The target is an AraC-type arabinose-binding/dimerisation domain-containing protein from a Chloroflexota bacterium, and the sequence used here may be just one domain of it: MEHEEPKRRQPEERFAGSEHLFDLLASADGLRKEAEPARQGHRQITLFHHGGLSVVLFDFEAGGRLSDHSADGVVAIQTIGGMIDVATREATRELPAGSLLVLEPNVVHEVVARAPSQMLLTVHLRHD

The site combines a surface of strands, the loops beside them and a highly charged N-terminal stretch. The binder is a 112-residue nanobody, which starts as: EVQLVESGGGLVQAGGSLRLSCVASGIRFTNFDTAWYRQPPGNERDWVATIKLRGTEYADSVKGRFTVSRDNAKNTLYLQMNSLEPEDTATYYCWDELHDIWGQGTLVTVSS

Predicted complex (target, then binder):
């Protein structure tokens, strides 16, 4: 048995090229079927990264969570399927499928899935 | 270019200590999770420790002996390993959650 390879390819393989098309539901299905155990009830993959922009897909089990996070940049949270709650200092907001929540830089947030869910997270970090 | 580079591995006697570093370039560590994993020879990659926005988490096998920390000003993640045991022998990898990237690893060998 060979040593287990990292499950994600290095950036130069994943992010090369000028055009990137993703089937988000098919990608999430692939995440759900990975053999490795989910981390706090979720799996993720960064689909794209360039110059401070990251596009990350999450697949959540019911009750799965993404612990308190923040970024020095704008964060956009889109629910692709299911139902997630996004908690910030100000409120906990229900985000059913089709919801988009945008957070200004440094807003601390936590995500908890109420049901099996797919979430797209786009982060645009500040540049100088 | 975007990469994580681990360093600080080497040969150490059982009971000894090592401090591993992981320096990010092309990206900045954020308040998203960053973590250490290790792969013992001939075995699967195991989770070791995670530093989160609030607090840290450790695998049971390393609690009380290993400490993870992150210095965002130096763009560096650290793993302080104390009371090392031969079972800690592995290649240690740094992982950044937001960017979903891994370093190439640094080998730690603990002899008896």
């Amino acid at each position: 048995m060979e040593h287990e390879e990292p499950k994600r390819r290095q950036p130069e393989e994943r992010f090369a090229g000028s055009e990137h098309l993703f089937d988000l539901l098919a990608s999430a299905d692939g995440l759900r079927k990975e053999a490795e155990p989910a981390r706090q009830g979720h799996r993720q993959i960064t689909l794209f990264h360039h110059g401070g922009l990251s596009v990350v897909l999450f697949d959540f089990e019911a009750g799965g969570r993404l612990s308190d996070h923040s970024a020095d940049g704008v964060v956009a949270i889109q629910t692709i399927g299911g139902m997630i709650d996004v908690a910030t200092r100000e409120a906990t907001r229900e985000l059913p499928a089709g919801s988009l929540l945008v957070l200004e830089p440094n807003v601390v947030h936590e995500v908890v899935a109420r049901a099996p869910s797919q979430m797209l997270l786009t982060v645009h970090l500040r540049h100088d | 270019e975007v990469q994580l580079v681990e360093s600080g591995g080497g040969l150490v006697q059982a009971g000894g200590s090592l401090r591993l570093s992981c320096v990010a370039s092309g990206i900045r560590f954020t308040n998203f999770d960053t973590a250490w994993y290790r792969q013992p020879p001939g075995n699967e990659r195991d989770w070791v420790a995670t530093i989160k926005l609030r607090g840290t988490e450790y695998a049971d096998s390393v609690k009380g002996r290993f400490t993870v920390s992150r210095d965002n000003a130096k763009n560096t993640l650290y793993l302080q390993m104390n009371s090392l045991e031969p079972e800690d022998t592995a290649t240690y990898y740094c992982w950044d959650e937001l960017h979903d990237i891994w370093g190439q690893g640094t080998l730690v060998t603990v002899s008896s």

Residues are numbered sequentially along each chain, rather than by an antibody scheme. All the structures and outcomes described are computed predictions, and none has been checked by experiment.

In the starting model, the nanobody's CDR3 loop lies along target Gln44, Thr46 and His49 and reaches target Arg8, Arg14 and Arg39. CDR1 meets target His49, His69, Ser70, Leu121 and Leu125, while CDR2 sits by target Asp68, His69 and Val108. Framework residues touch the target's N-terminal stretch. Each step is made on, and compared with, the working design, meaning the best one so far.

The first step, L53K in CDR2, is expected to hurt. Binder Leu53 rests against target Asp68, His69 and Val108, and with lysine there the nanobody cannot be placed reliably. A positive charge near an aspartate may look attractive, but leucine's compact, nonpolar surface probably suits this spot better. Leu53 stays.

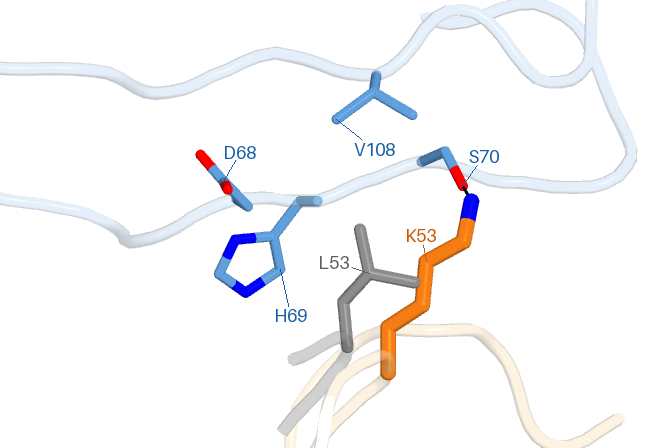
Close-up of L53K, with the old side chain in gray, the new one in orange, and target Asp68, His69, Ser70 and Val108 in blue. Only one of the repeated predictions is pictured each time, with dashes for its possible hydrogen bonds; a bond that most other predictions lack is treated as absent in the text.

F32R, in CDR1, is computed to be unfavorable. The ring of binder Phe32 fits against target His69, Ser70 and Leu121, whereas the arginine variant yields no trustworthy model of the complex. A likely reason is the cost of pulling a charged group out of water onto a partly nonpolar surface. The substitution is dropped.

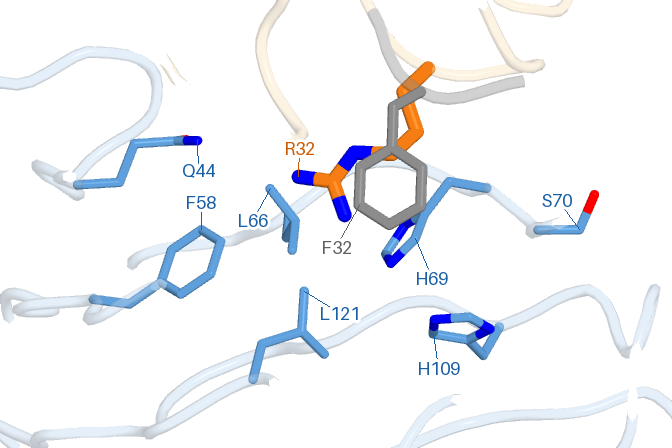
F32R among target Gln44, Phe58, Leu66, His69, Ser70, His109 and Leu121.

The next step pairs N31Y with L53W and is expected to reduce affinity. Binder Asn31 hydrogen-bonds to target Ser70, and binder Leu53 leans on the same target loop. With large aromatic rings at these positions, the binding geometry becomes uncertain. Crowding is plausible, though neither substitution can be singled out, and both are discarded.

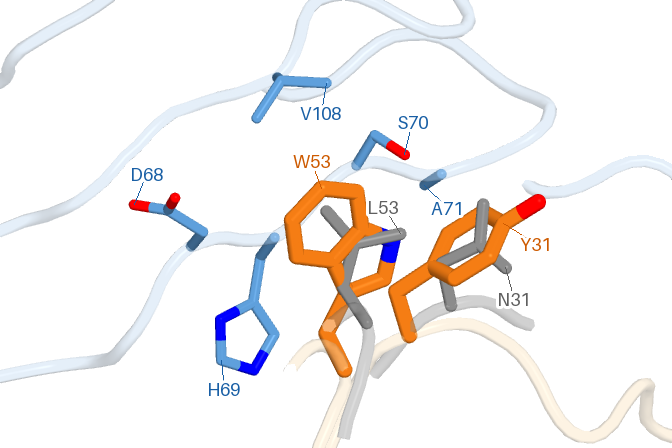
N31Y and L53W beside target Asp68, His69, Ser70, Ala71 and Val108.

R54K, in CDR2, is computed to be about neutral. Binder Arg54 forms a salt bridge, a close pairing of opposite charges, with target Asp68, and lysine does the same. Either positive side chain seems to serve, and the working design keeps arginine.

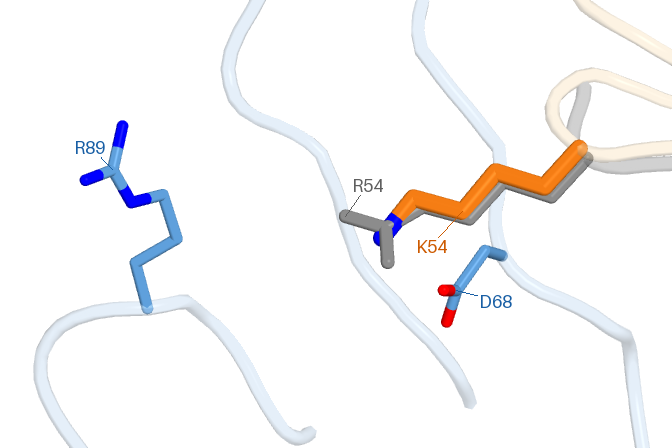
R54K with target Asp68 and Arg89.

In CDR3, H99T is expected to help. Binder His99 lies against target His49, as does the threonine that replaces it, so the contacts alone do not explain the gain. Threonine branches close to the backbone and favors extended conformations, which may suit a segment running beside a target strand. Thr99 enters the working design.

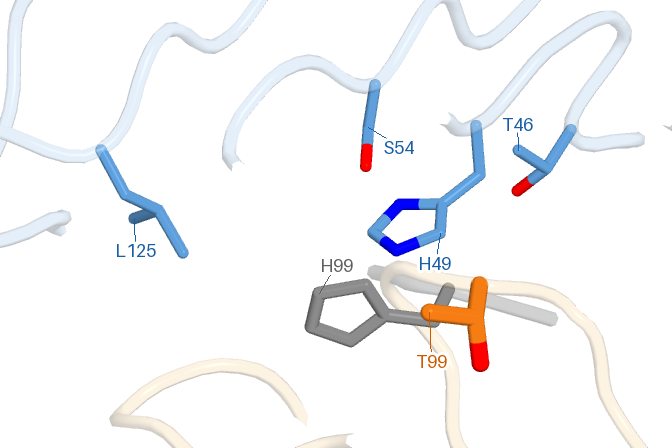
H99T near target Thr46, His49, Ser54 and Leu125.

E97Q, also in CDR3, is expected to enhance affinity greatly. Binder Glu97 forms a salt bridge with target Arg39, touches Gln44 and hydrogen-bonds to His69. Glutamine gives up the salt bridge, keeps the bond to His69, and engages target Gln44 through side-chain as well as backbone hydrogen bonding. Target Arg39 meanwhile leaves binder Trp95, lies against binder Trp47 and pairs with binder Glu57.

Glutamine has nearly the shape of glutamate, but it is neutral and can donate hydrogen bonds as well as accept them. The gain may come from this better match to target Gln44, with the lost charge pairing made up elsewhere. Gln97 is carried forward.

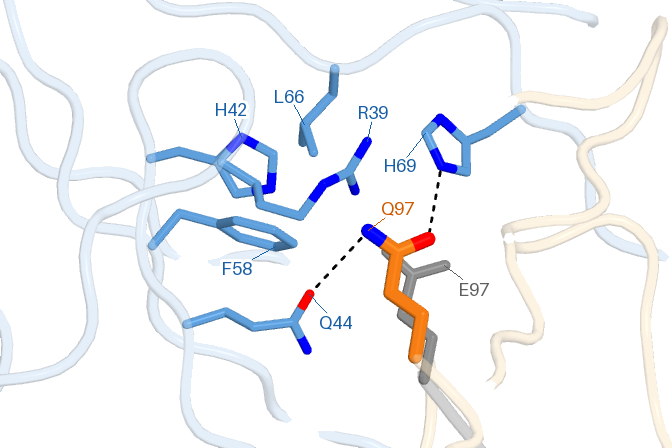
E97Q among target Arg39, His42, Gln44, Phe58, Leu66 and His69.

T99F is computed to be unfavorable. In the working design, binder Thr99 now makes a backbone hydrogen bond to target Thr46 besides touching His49. Phenylalanine still meets target His49 and also reaches Leu125, but the backbone bond disappears and binder Ile27 loses its own contact with His49. The ring apparently disturbs more than it adds, so Thr99 remains.

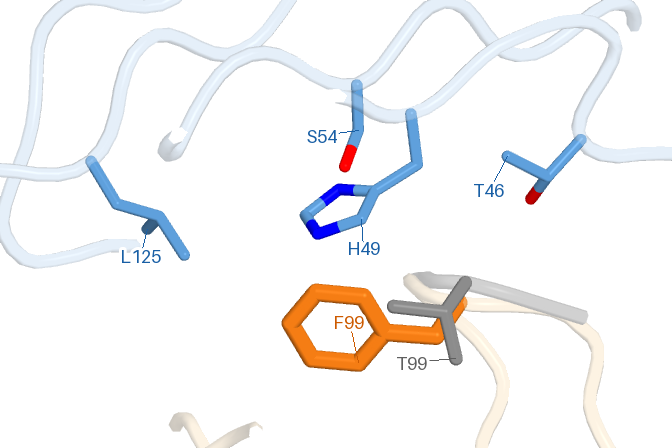
T99F with target Thr46, His49, Ser54 and Leu125.

F32L is expected to hurt badly. Binder Phe32 at this point spans target His69, Ser70, Ala71, Leu121 and Val123, and the leucine variant finds no dependable placement. Since arginine also fares poorly here and leucine preserves the nonpolar character, the position probably needs the breadth and flatness of a ring. Phe32 is retained.

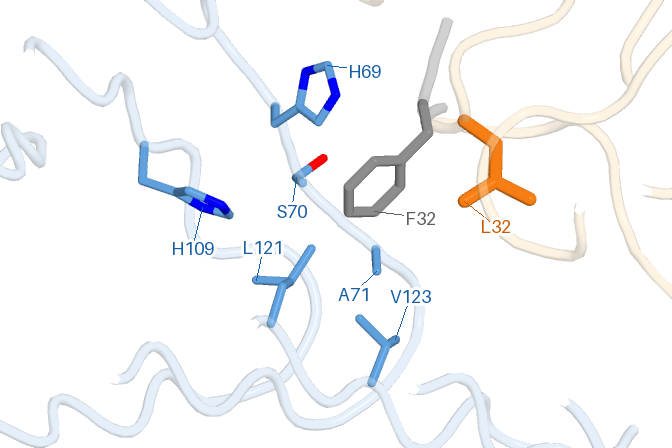
F32L against target His69, Ser70, Ala71, His109, Leu121 and Val123.

R28K and T34Q, made together in CDR1, are computed to be favorable. Neither position holds a lasting contact with the target, before or after. The visible difference lies in the framework, where binder Tyr93 settles against target Glu5 and Pro6. The effect may be indirect, but the contacts do not show how it arises or which substitution is responsible. Both join the working design.

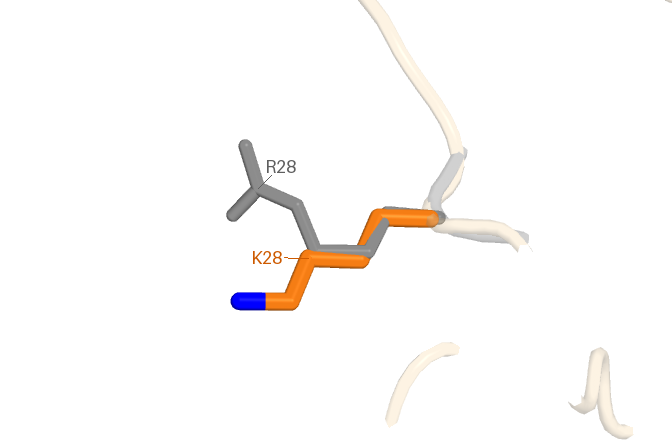
R28K, with no target residue close enough to be drawn.

Q97E, which restores the starting residue, is expected to reduce affinity. The hydrogen bonding between binder Gln97 and target Gln44 is lost: glutamate only rests against Gln44, bonds to target His69 and does not regain its salt bridge with Arg39. Binder Thr99 also loses its backbone bond to target Thr46. This supports the idea that the neutral amide is the better partner here, and Gln97 stays.

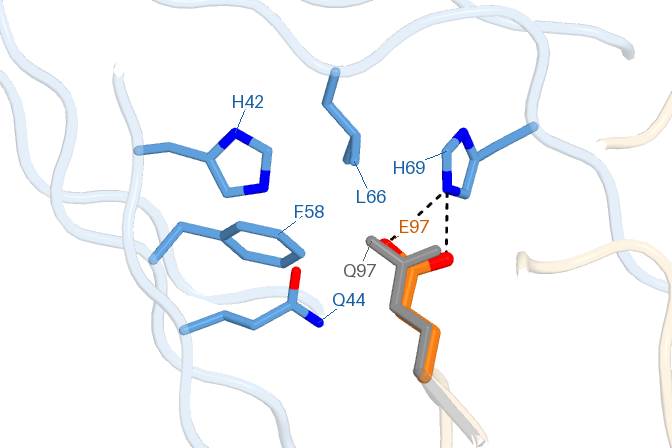
Q97E among target His42, Gln44, Phe58, Leu66 and His69.

D100T, in CDR3, is computed to be strongly unfavorable. Binder Asp100 forms salt bridges with target Arg8 and Arg14, along with hydrogen bonds to Arg14 and the backbone of Thr46. Threonine lies along target Gln44, Ile45 and Thr46 and hydrogen-bonds to Thr46, but engages neither arginine. Its new neutral contacts seem a poor exchange for a negative charge in such positive surroundings. Asp100 is kept.

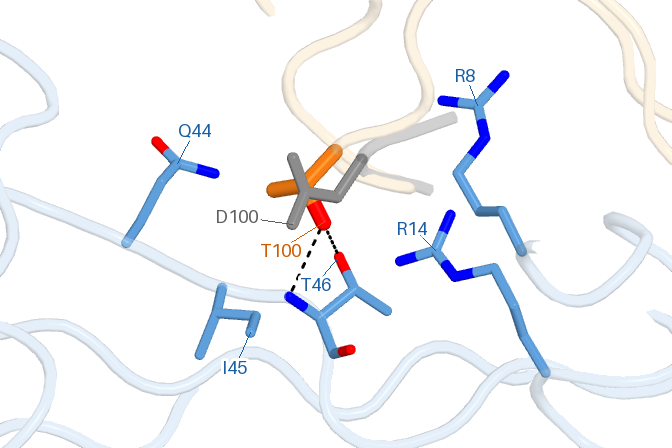
D100T with target Arg8, Arg14, Gln44, Ile45 and Thr46.

N31S is expected to make little difference. Like binder Asn31, serine hydrogen-bonds to target Ser70, and it bonds to that residue's backbone too, although binder Phe32 slips off Ser70. Either small polar side chain appears adequate, and the working design is unchanged.

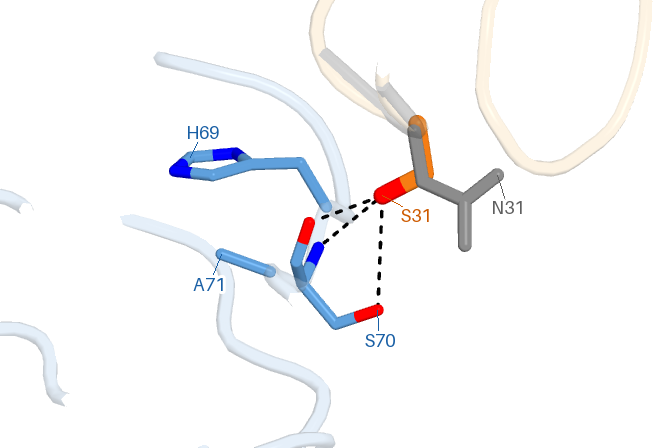
N31S beside target His69, Ser70 and Ala71.

L98V, in CDR3, is expected to reduce affinity sharply. Binder Leu98 makes a backbone hydrogen bond to target Thr46 while its side chain reaches Ser54 and Val123 on the target's strands. Valine preserves the bond and the Val123 contact but no longer meets Ser54. Farther away, binder Arg45 loses its salt bridge with target Glu36. Being one carbon shorter, valine probably leaves space unfilled, a reminder that a conservative substitution can be costly. Leu98 stays.

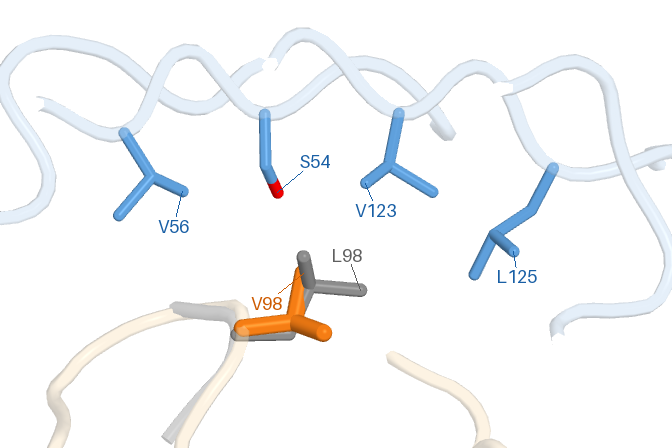
L98V against target Ser54, Val56, Val123 and Leu125.

T99H, a return to the starting residue, is expected to hurt. Histidine touches target His49 just as binder Thr99 does, but lacks its backbone bond to target Thr46, and binder Tyr93 no longer rests on target Glu5 and Pro6. Histidine and phenylalanine lose the same backbone bond, which suggests that a ring here keeps CDR3 from lying close to the strand. Threonine is retained.

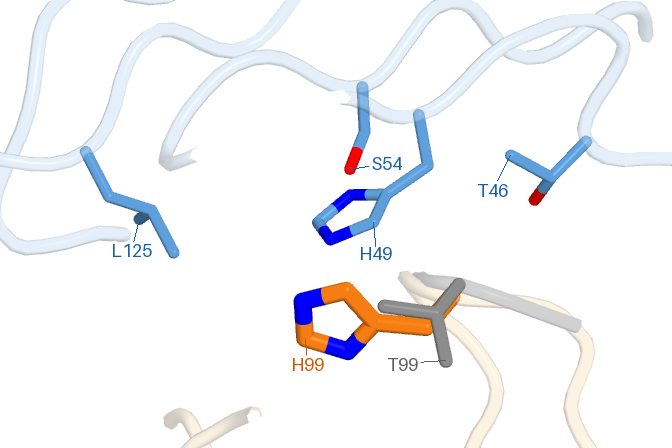
T99H near target Thr46, His49, Ser54 and Leu125.

W95E, in CDR3, is computed to be highly unfavorable. Binder Trp95 presses against target Gln44, whereas glutamate finds no consistent partner. The whole nanobody shifts, separating binder Val2, Ile27 and Thr30 from target Pro11, His49 and Leu125, respectively. Such scattered losses suggest that the bulky tryptophan helps set the binder's orientation, so its role may exceed its modest direct contact. It stays in the working design.

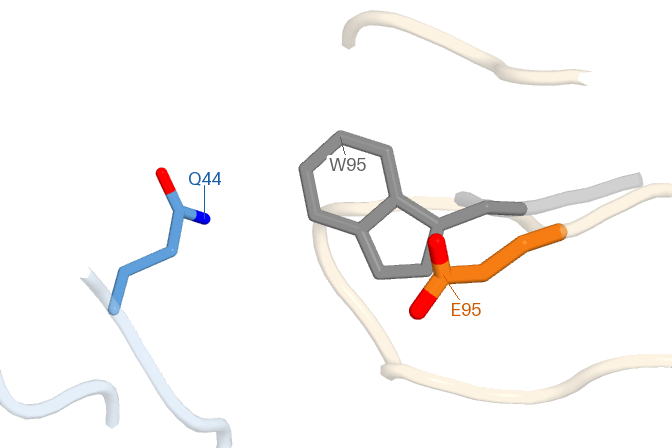
W95E with target Gln44.

Combining F32L with D100L is expected to hurt severely. The step removes the binder's ring from target His69, Ser70, Ala71 and Leu121, and its negative charge from target Arg8 and Arg14. No reliable complex emerges. F32L is already very unfavorable alone in an earlier working design, so the share due to D100L is unknown, although leucine cannot form aspartate's salt bridges. Neither is adopted.

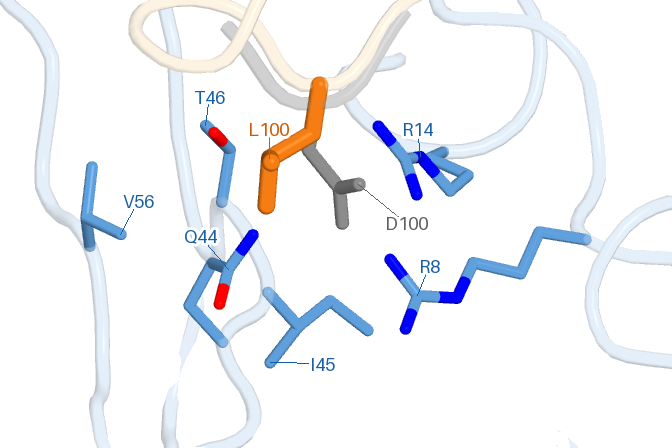
D100L among target Arg8, Arg14, Gln44, Ile45, Thr46 and Val56.

I27T together with T99L is computed to be unfavorable. Binder Ile27 sits against target His49, while the smaller threonine only grazes His49 and Leu125. Binder Leu99 keeps the contacts with target Thr46 and His49 and adds a backbone bond to Arg14. Elsewhere, binder Asp33 pairs with target Arg39, but binder Arg45 and Trp47 lose contacts. Thinner packing at position 27 may contribute, though the two effects cannot be separated. The pair is set aside.

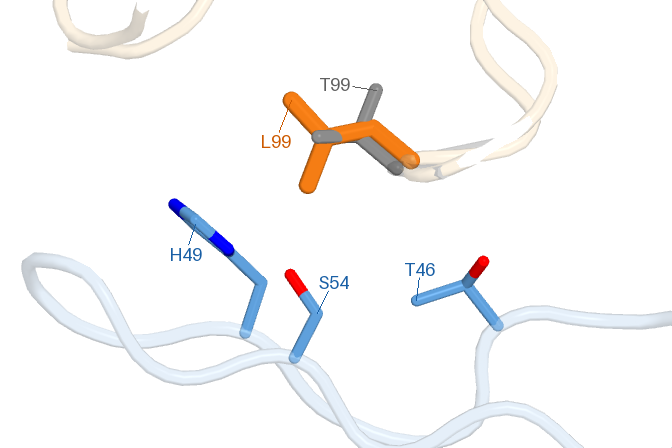
T99L beside target Thr46, His49 and Ser54.

T30W, in CDR1, is expected to reduce affinity greatly. Binder Thr30 tucks against target Leu125, but tryptophan, for all its surface, makes no stable contact with the target. Framework contacts with target Glu4, Glu5 and Lys7 are lost, and binder Glu1 ends up near the like-charged target Glu12. The ring may simply be too large for this spot. Thr30 remains.

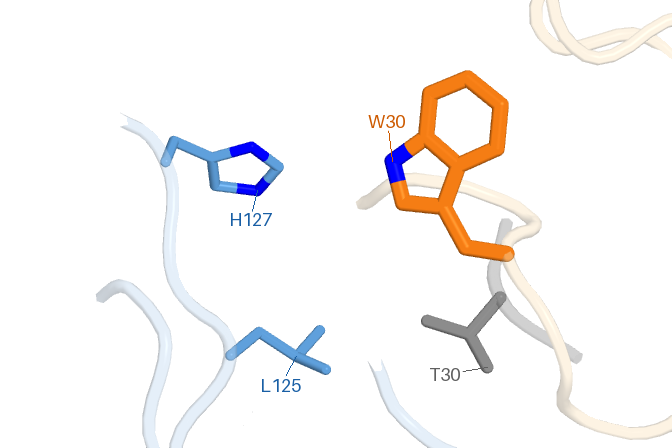
T30W with target Leu125 and His127.

T30M is computed to be very unfavorable. Methionine abandons target Leu125, the partner of binder Thr30, and lies against target Asp72. Binder Ile27 parts from target His49, and binder Arg45 from target Lys7 and Glu36. Since a flexible chain and a rigid ring both fare badly here, size is the likelier problem. The substitution is dropped.

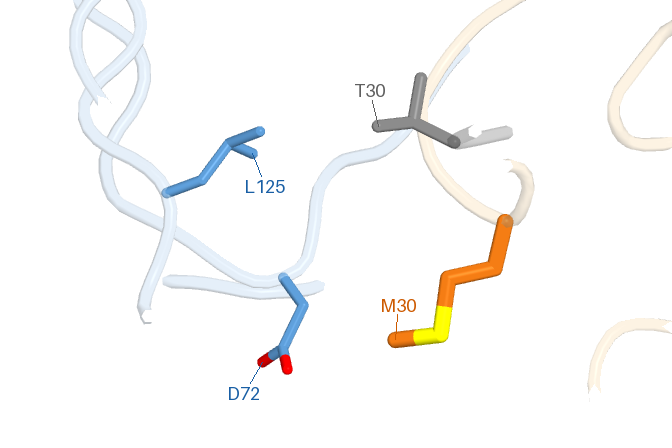
T30M near target Asp72 and Leu125.

The best design overall carries R28K, T34Q, E97Q and H99T. It is predicted to be far better than the start, and its interface is modelled with confidence. Its sequence is: EVQLVESGGGLVQAGGSLRLSCVASGIKFTNFDQAWYRQPPGNERDWVATIKLRGTEYADSVKGRFTVSRDNAKNTLYLQMNSLEPEDTATYYCWDQLTDIWGQGTLVTVSS

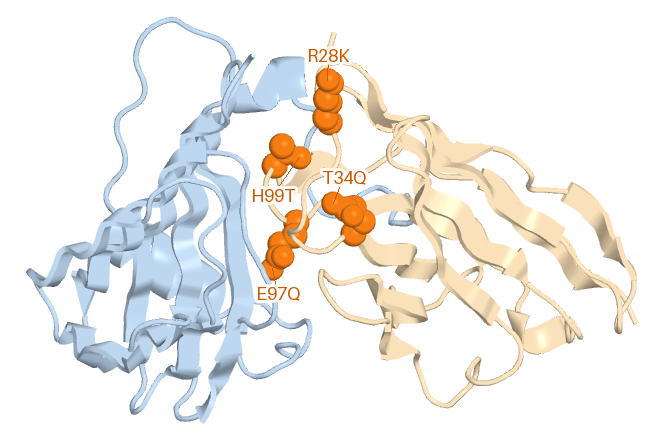
The whole final complex, with the target in pale blue, the binder in pale orange and the side chains that differ from the start as orange spheres.

Against this target, the predictions favor a CDR3 that lies closely along the strand from target Gln44 to Thr46. On the binder, that means a bulky Trp95 and a neutral amide at position 97 beside target Gln44, a leucine at 98 long enough to reach target Ser54 and Val123, a compact threonine at 99, and an aspartate at 100 to pair with target Arg8 and Arg14. In CDR1 they favor a small Thr30 against target Leu125 and an aromatic Phe32 spanning target His69 and Leu121, and in CDR2 a nonpolar Leu53. Binder framework residues, including Arg45, Tyr93 and Trp102, line the target's N-terminal stretch, though no step tests them directly.

There is some freedom at binder position 31, where asparagine or serine can bond to target Ser70, and at 54, where arginine or lysine can pair with target Asp68. Binder Lys28 and Gln34 are favored as a pair, for reasons that remain unclear. The predictions argue against bulk at binder position 30, rings at 99, positive charge at 32 or 53, negative charge at 95 or 97, smaller side chains at 32 or 98, and loss of the negative charge at 100.